The target is tRNA (5-methylaminomethyl-2-thiouridine)(34)-methyltransferase MnmD, from Bacteroidota.

Target sequence: MAHSDQQKIVLTADGSHSIADSRTGETYHSVHGAITESLHVFLRHGFQAINKKEIFLLEVGFGTGLNALLTLQEAARTGQKVHYVALEPFPLSMETVRLLNYPALLPGDPSAWFIKLHEAPWETEVSIVPDFYLIKHKTRLEHFETNHRFDLVYFDAFSPVVQPLLWQKPIFDRLHSLMASSSILVTYAAKGQVRRNMQEAGFRTERLPGAPGKREMLRARKI

Starting minibinder: MLEKFLKELEKIEKFYKIILEGGPKGFSSPKDRKDFIEFFEDRFNIAIKEAIKKYLKELKKSK

Here is the predicted structure of the unmutated complex.
Amino acid sequence: MAHSDQQKIVLTADGSHSIADSRTGETYHSVHGAITESLHVFLRHGFQAINKKEIFLLEVGFGTGLNALLTLQEAARTGQKVHYVALEPFPLSMETVRLLNYPALLPGDPSAWFIKLHEAPWETEVSIVPDFYLIKHKTRLEHFETNHRFDLVYFDAFSPVVQPLLWQKPIFDRLHSLMASSSILVTYAAKGQVRRNMQEAGFRTERLPGAPGKREMLRARKI
Amino acid sequence: MLEKFLKELEKIEKFYKIILEGGPKGFSSPKDRKDFIEFFEDRFNIAIKEAIKKYLKELKKSK
């Protein structure tokens, strides 16, 4: 498990922060633009692809909370109701969270929302704002149990090189069983074996234009 | 009231400029970059409209 002194805040190409983990050699978000990547992969090709007024969303890898903050802002704009379920076995310290520049960069006044997303108690559903409900679980996906069926999955784990077991067929079997019909999963990764593992778990896969620095991303559909 | 509104507009413009100067350059093709910029510009326009609506509501309360 990485300690906080093995993690450093770094600037990405769009001026937003990421966190570099010296043990893995990877960052939480793309160095080619953290906000740009999240907007492209998770908002544009994920959240905006769901045509429902009430959305059950699973995020695998709560991380910096950037995807949650962007999704909160989007849902507030559109009037959509969101049940946001996030998994994170290794939460960031509040000391690190307070240094992230997302609230200072983003339009509006999202500082209070960003802090509330992180300060929300674990294992307890809270209303961040009217019609946006968050529950964070300090657990790994393979141990997560729920009666929910999700309309949308943000699969934002570290890469297959760093966490190869999270990108194998059994994980995608599990995700498939948790997802509603006509639902989607989005991820930044596009390795051929990841795509094959998704297909073998029963997903119909799409190779879409990738975020900056990547040729492709994957979107998986449950029919 | 007006000063707070102008500062919010400046923040929106700064965000738009900063992201567009860095992020979209990394897309693998000109088409993908153009498509993202179009998506992102829609969010900018909505942010401006929301700031205007908030200002007009606050102006109405002051009268």
């Amino acid at each position: 498990m990485a300690h906080s002194d093995q993690q450093k805040i770094v600037l990405t190409a769009d001026g937003s922060h990421s966190i570099a983990d010296s043990r893995t050699g990877e960052t939480y978000h793309s160095v080619h633009g953290a906000i740009t990547e999240s907007l492209h992969v998770f908002l544009r090709h994920g959240f905006q692809a769901i045509n429902k007024k009430e959305i059950f969303l699973l995020e695998v890898g709560f991380g910096t909370g950037l995807n949650a903050l962007l999704t909160l802002q989007e849902a507030a704009r559109t009037g959509q109701k969101v049940h946001y379920v996030a998994l994170e076995p290794f939460p960031l310290s509040m000391e690190t969270v307070r240094l992230l520049n997302y609230p200072a960069l983003l339009p509006g006044d999202p500082s209070a929302w960003f802090i509330k997303l992180h300060e929300a108690p674990w294992e307890t559903e809270v209303s961040i704002v009217p019609d946006f409900y968050l529950i964070k679980h300090k657990t790994r996906l393979e141990h997560f149990e729920t009666n929910h069926r999700f309309d949308l999955v943000y699969f934002d784990a570290f890469s297959p090189v760093v966490q190869p077991l999270l990108w194998q067929k059994p994980i995608f079997d599990r995700l498939h069983s948790l997802m509603a019909s006509s639902s989607i999963l989005v991820t930044y990764a596009a390795k051929g074996q990841v795509r094959r593992n998704m297909q073998e778990a029963g997903f119909r896969t799409e190779r879409l234009p990738g975020a900056p620095g990547k040729r492709e991303m994957l979107r998986a559909r449950k029919i | 009231m007006l000063e707070k509104f102008l500062k919010e507009l400046e923040k929106i413009e700064k965000f738009y400029k900063i992201i567009l100067e860095g992020g979209p350059k990394g897309f693998s093709s000109p088409k993908d970059r153009k498509d993202f910029i179009e998506f992102f510009e829609d969010r900018f326009n909505i942010a401006i409209k929301e700031a205007i609506k908030k200002y007009l509501k606050e102006l109405k309360k002051s009268k």

Every structure and binding outcome here is a computational prediction rather than a measurement.

The first step, F27->I in the loop between the binder's helices, likely makes it a tighter binder. F27 lies against the target's T36, H40, A211 and P212, while isoleucine keeps only P212. Nearby, the binder's F36 trades target L39 for P212. The smaller side chain may let its neighbors settle more comfortably, and I27 is carried forward.

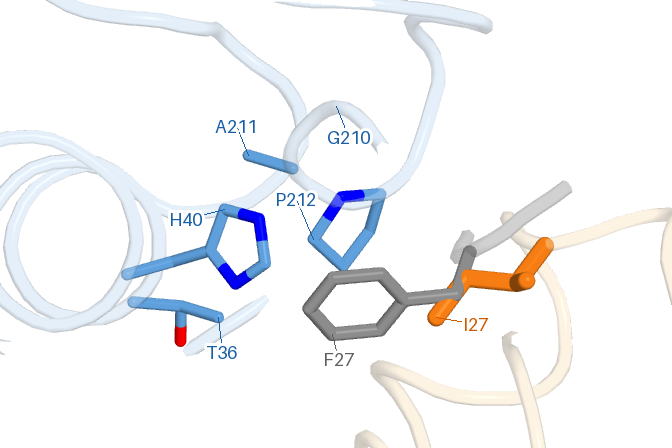
F27->I beside target T36, H40, A211 and P212, with the old side chain in gray, the new one in orange and target residues in blue. Each close-up shows one of several predicted models, with close polar atoms joined by dashes; the text counts only contacts that most of the models share.

It seems that E8->A, Y16->R, F39->I and E50->D, placed together in the best design so far, are very unfavorable to predicted binding. Beforehand, binder E8 hydrogen-bonds to the backbone of target G108 and binder F39 rests on target R44, while Y16 and E50 only graze the target. The variant cannot be placed reliably, so the blame cannot be divided.

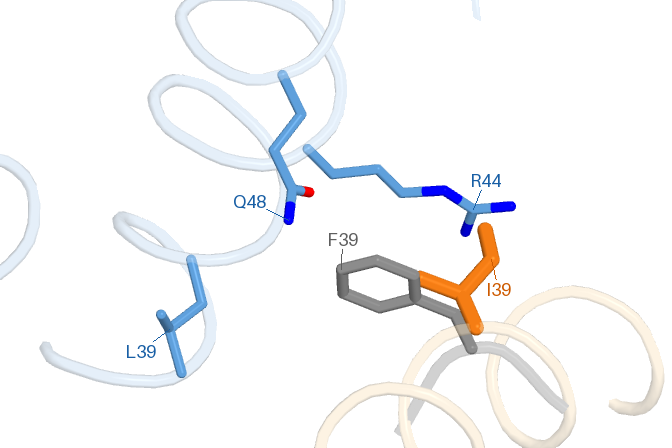
F39->I laid onto the earlier design's pose, near target L39, R44 and Q48.

After I12->L in the binder's first helix, the predicted affinity is much lower. Both side chains touch target P107, but with leucine, binder K11 loses its hydrogen bond to the backbone of target P103, and binder F15 loses target L106. Moving a single branch point appears to be enough to disturb the fit along this target loop.

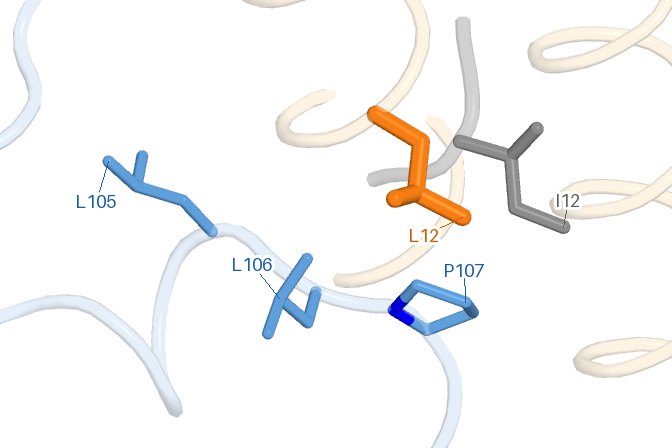
I12->L beside target L105, L106 and P107.

What F39->W, in the binder's second helix, does to modelled binding is weaken it greatly. Tryptophan keeps the contact with target R44, adds target L39 and hydrogen-bonds to target Q48, so the local contacts don't explain the result. The larger ring may shift the binder, since its F36 comes away from target P212.

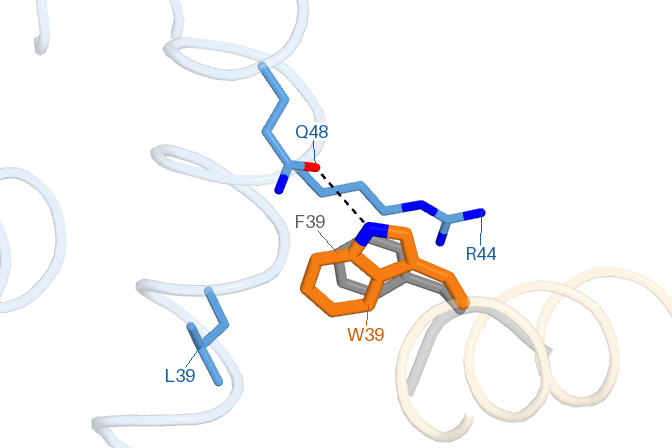
F39->W beside target L39, R44 and Q48.

A variant with F15->L, G26->E, D32->S and F39->W is compared with the best design so far, and its predicted binding is judged far worse. The original residues meet the target at I35, L105 and L106 (from F15), G213 (from G26), P209 (from D32) and R44 (from F39). No trustworthy arrangement emerges for their replacements. W39 is a suspect given its showing alone, though the others may contribute.

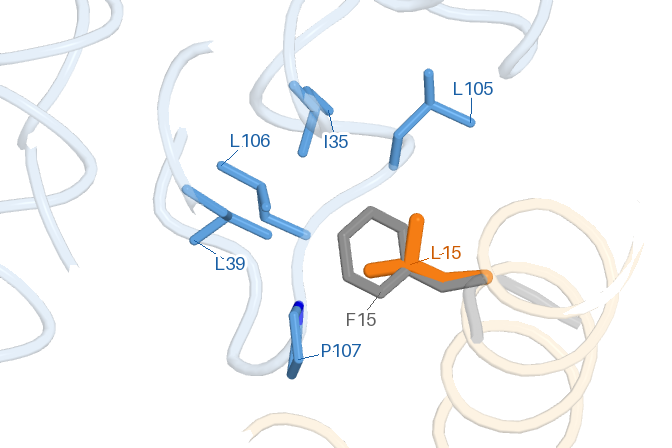
F15->L among target I35, L39, L105, L106 and P107.

Combining I12->Q, Y16->V, I27->E and F40->W likely makes a much looser binder, and its position on the target is uncertain. Binder I12, I27 and F40 had nonpolar partners in target P107, P212 and L39, respectively. Putting polar groups against the prolines and a bulkier ring against the leucine could each be costly, but this step doesn't separate them.

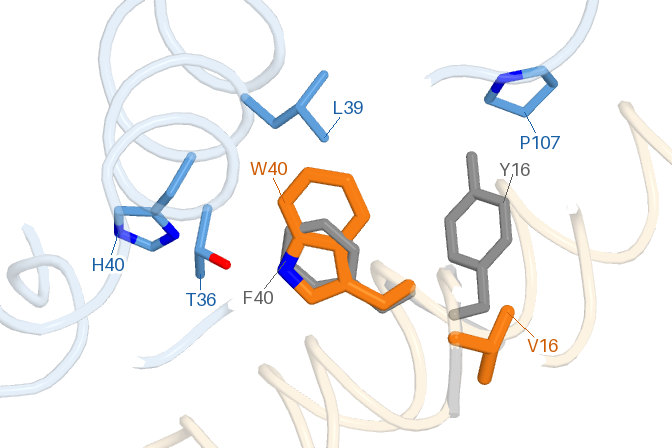
F40->W and Y16->V laid onto the earlier design's pose, near target T36, L39, H40 and P107.

The first-helix mutations K11->F, F15->L, G23->M and G26->W seem strongly unfavorable to computed binding. Phenylalanine cannot replace the hydrogen bonds from binder K11 to the backbone of target P103 and L106, and both glycines give way to large side chains near target P212 and G213. With no dependable model of the complex, these remain possible causes only.

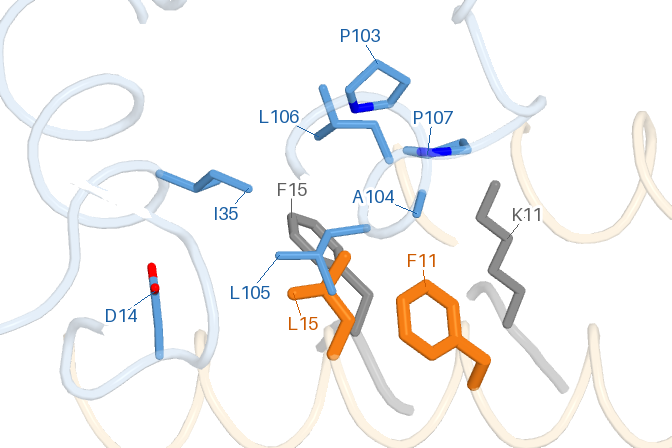
K11->F and F15->L beside target D14, I35 and the stretch from P103 to P107.

After F36->V in the second helix, the expected affinity is far lower. The phenylalanine spans target T36 and P212, linking a helix to a loop, whereas the valine variant finds no convincing way to dock. Valine is probably too short to bridge that gap, and its branched shape also suits a helix less well.

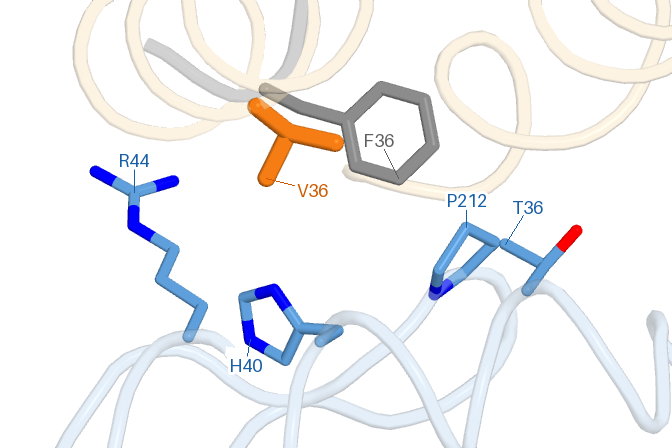
F36->V beside target T36, H40, R44 and P212.

The predicted effect of E8->Q, in the first helix, is to weaken binding sharply. Glutamate hydrogen-bonds to the backbone of target G108, while glutamine makes no lasting contact. Binder K11 also loses its bonds to target P103 and L106. Since the two side chains are nearly the same size, charge likely matters: a carboxylate is a stronger acceptor for a backbone NH, and may also help position the lysine one turn away.

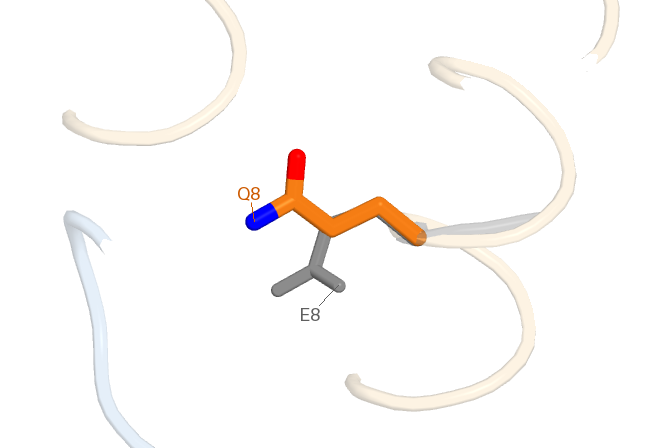
E8->Q with the old binder laid onto the new pose, and no target residue close enough to be drawn.

The variant with F15->L, G22->N, D32->S and D35->E is weighed against the best design so far, and its predicted binding comes out better. In the binder's first helix, N22 hydrogen-bonds to the backbone of target A13, where glycine had no stable contact, and L15 keeps target L106 while giving up I35 and L105. In the second helix, S32 stays against target P209, and the salt bridge from D35 to target R44 fades to a glancing contact with E35.

The new hydrogen bond is an appealing explanation, but no mutation is isolated here. All four are carried forward with I27, including L15 and S32, which had earlier appeared in a combination that fared badly.

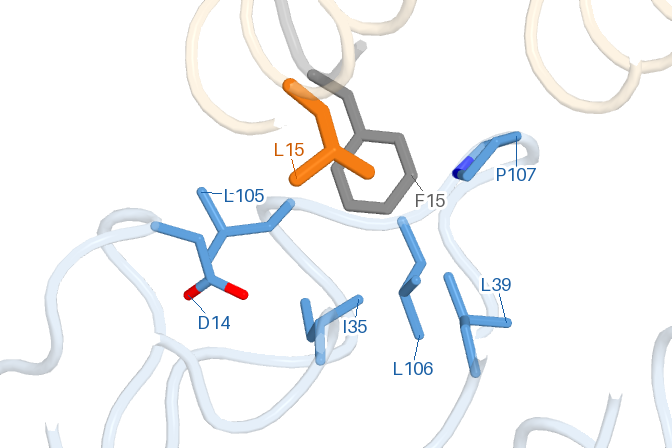
F15->L beside target D14, I35, L39, L105, L106 and P107.

K11->V in the first helix likely makes this updated design a looser binder. Lysine lies along target A104, L105 and L106 and hydrogen-bonds to the backbone of P103 and L106, while valine only leans on L106. A long, positively charged side chain probably suits the carbonyls exposed where this target helix ends, so K11 stays.

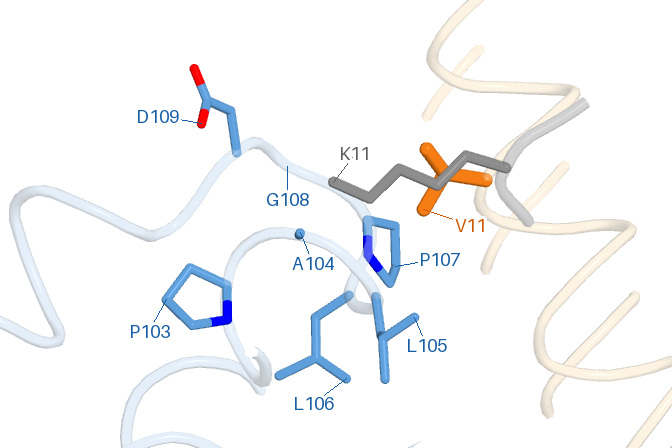
K11->V beside the target stretch from P103 to D109.

It seems that G26->F, at the end of the first helix, is of little consequence for predicted binding. The hydrogen bond to target G213 survives, as it runs from backbone to backbone. The ring adds contacts with target H32 and P212, while binder E8 stops resting on target P107. These changes may roughly cancel, and G26 is retained.

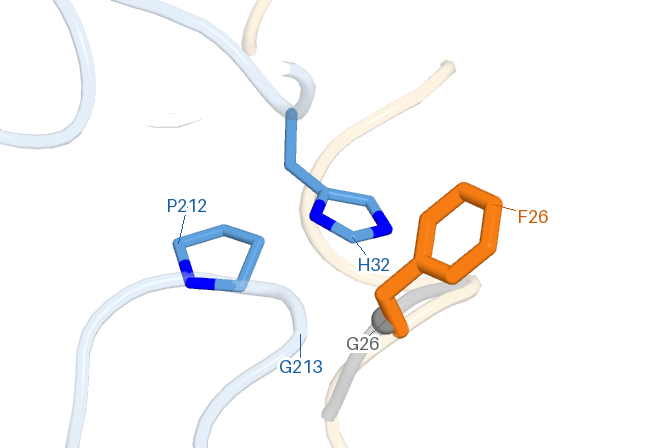
G26->F beside target H32, P212 and G213.

After E8->R, K11->R, L15->D and S32->N, the computed affinity is much lower, and the binder has no well-defined placement. The set reverses the charge facing target G108, changes the group bonding to target P103 and L106, and enlarges the residue at target P209. It also puts an acid where leucine met the nonpolar target L106. Any of these could contribute.

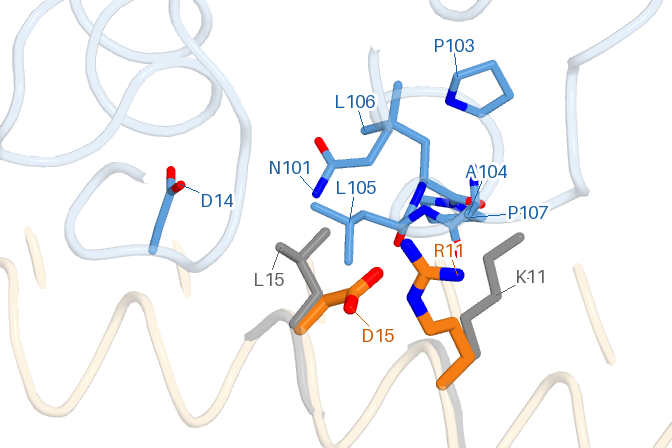
K11->R and L15->D laid onto the earlier design's pose, near target D14, N101 and P103 to P107.

What E8->L does to predicted binding is weaken it severely. Glutamate sits on target P107 and bonds to G108, whereas leucine merely brushes these and target A104 and L106. As with glutamine, binder K11 loses its backbone hydrogen bonds, which supports the idea that E8 and K11 work as a pair.

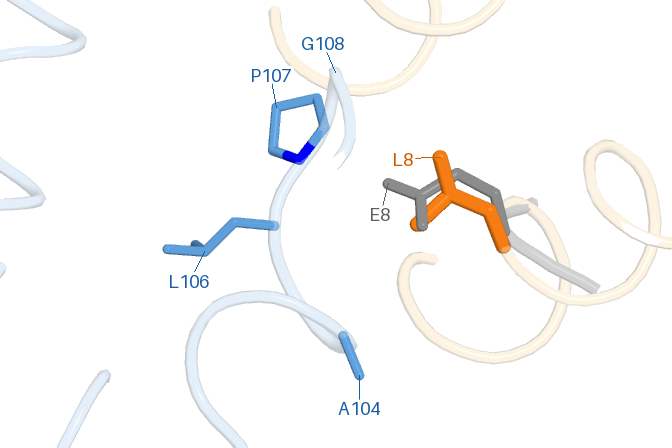
E8->L with the old binder laid onto the new pose, near target A104, L106, P107 and G108.

The N22->K variant is set against the best design so far, and its modelled binding is judged far worse. Asparagine hydrogen-bonds to the backbone of target A13, which lysine hardly touches. This single mutation suggests that a short amide fits here better than a long, flexible, charged chain.

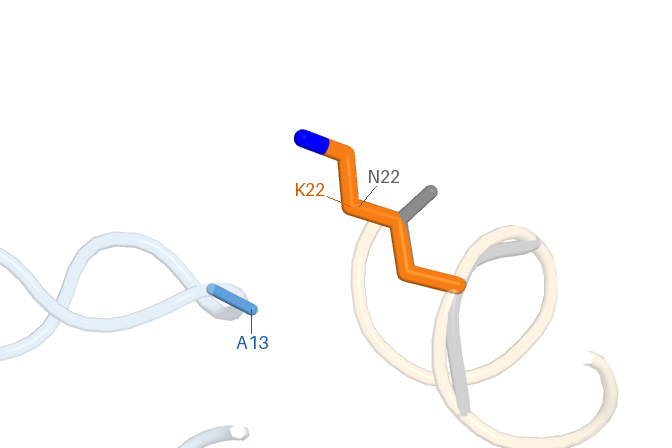
N22->K beside target A13.

The best design overall carries F15->L, G22->N, F27->I, D32->S and D35->E. It is predicted to bind far better than the start, with a confidently modelled interface.

Final sequence: MLEKFLKELEKIEKLYKIILENGPKGISSPKSRKEFIEFFEDRFNIAIKEAIKKYLKELKKSK

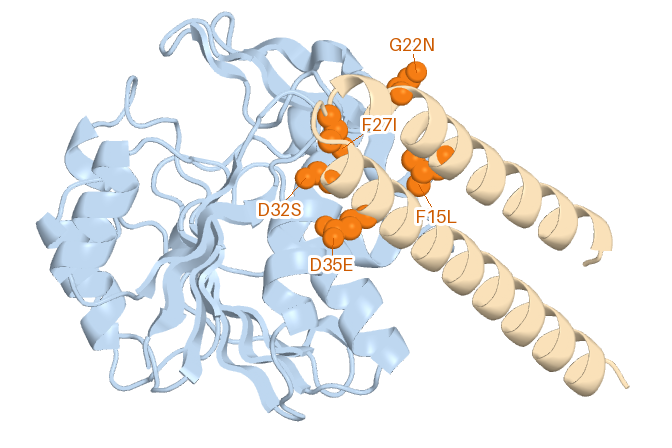
The whole final complex, with the target in pale blue, the binder in pale orange and the side chains that differ from the start as orange spheres.

Against this target, the predictions favor a first helix whose polar side chains reach exposed backbone: glutamate at binder position 8 for target G108, lysine at 11 for target P103 and L106, and asparagine at 22 for target A13. Between them belong nonpolar residues, with isoleucine at 12 on target P107 and leucine at 15 on target L106. Position 26 bonds through its backbone and accepts glycine or phenylalanine, while position 27 does better with isoleucine than phenylalanine against target P212.

In the second helix, the predictions favor phenylalanine at 36, between target T36 and P212, and at 39, against target R44. Binder F40 on target T36 and L39, and the salt bridge from binder R43 to target E74, add to the modelled interface, though neither is tested alone. The changes to avoid are removing the acid at 8, shortening 11 or 36 to valine, and putting lysine at 22. Even the mild-looking I12->L and F39->W are predicted to cost a great deal of binding.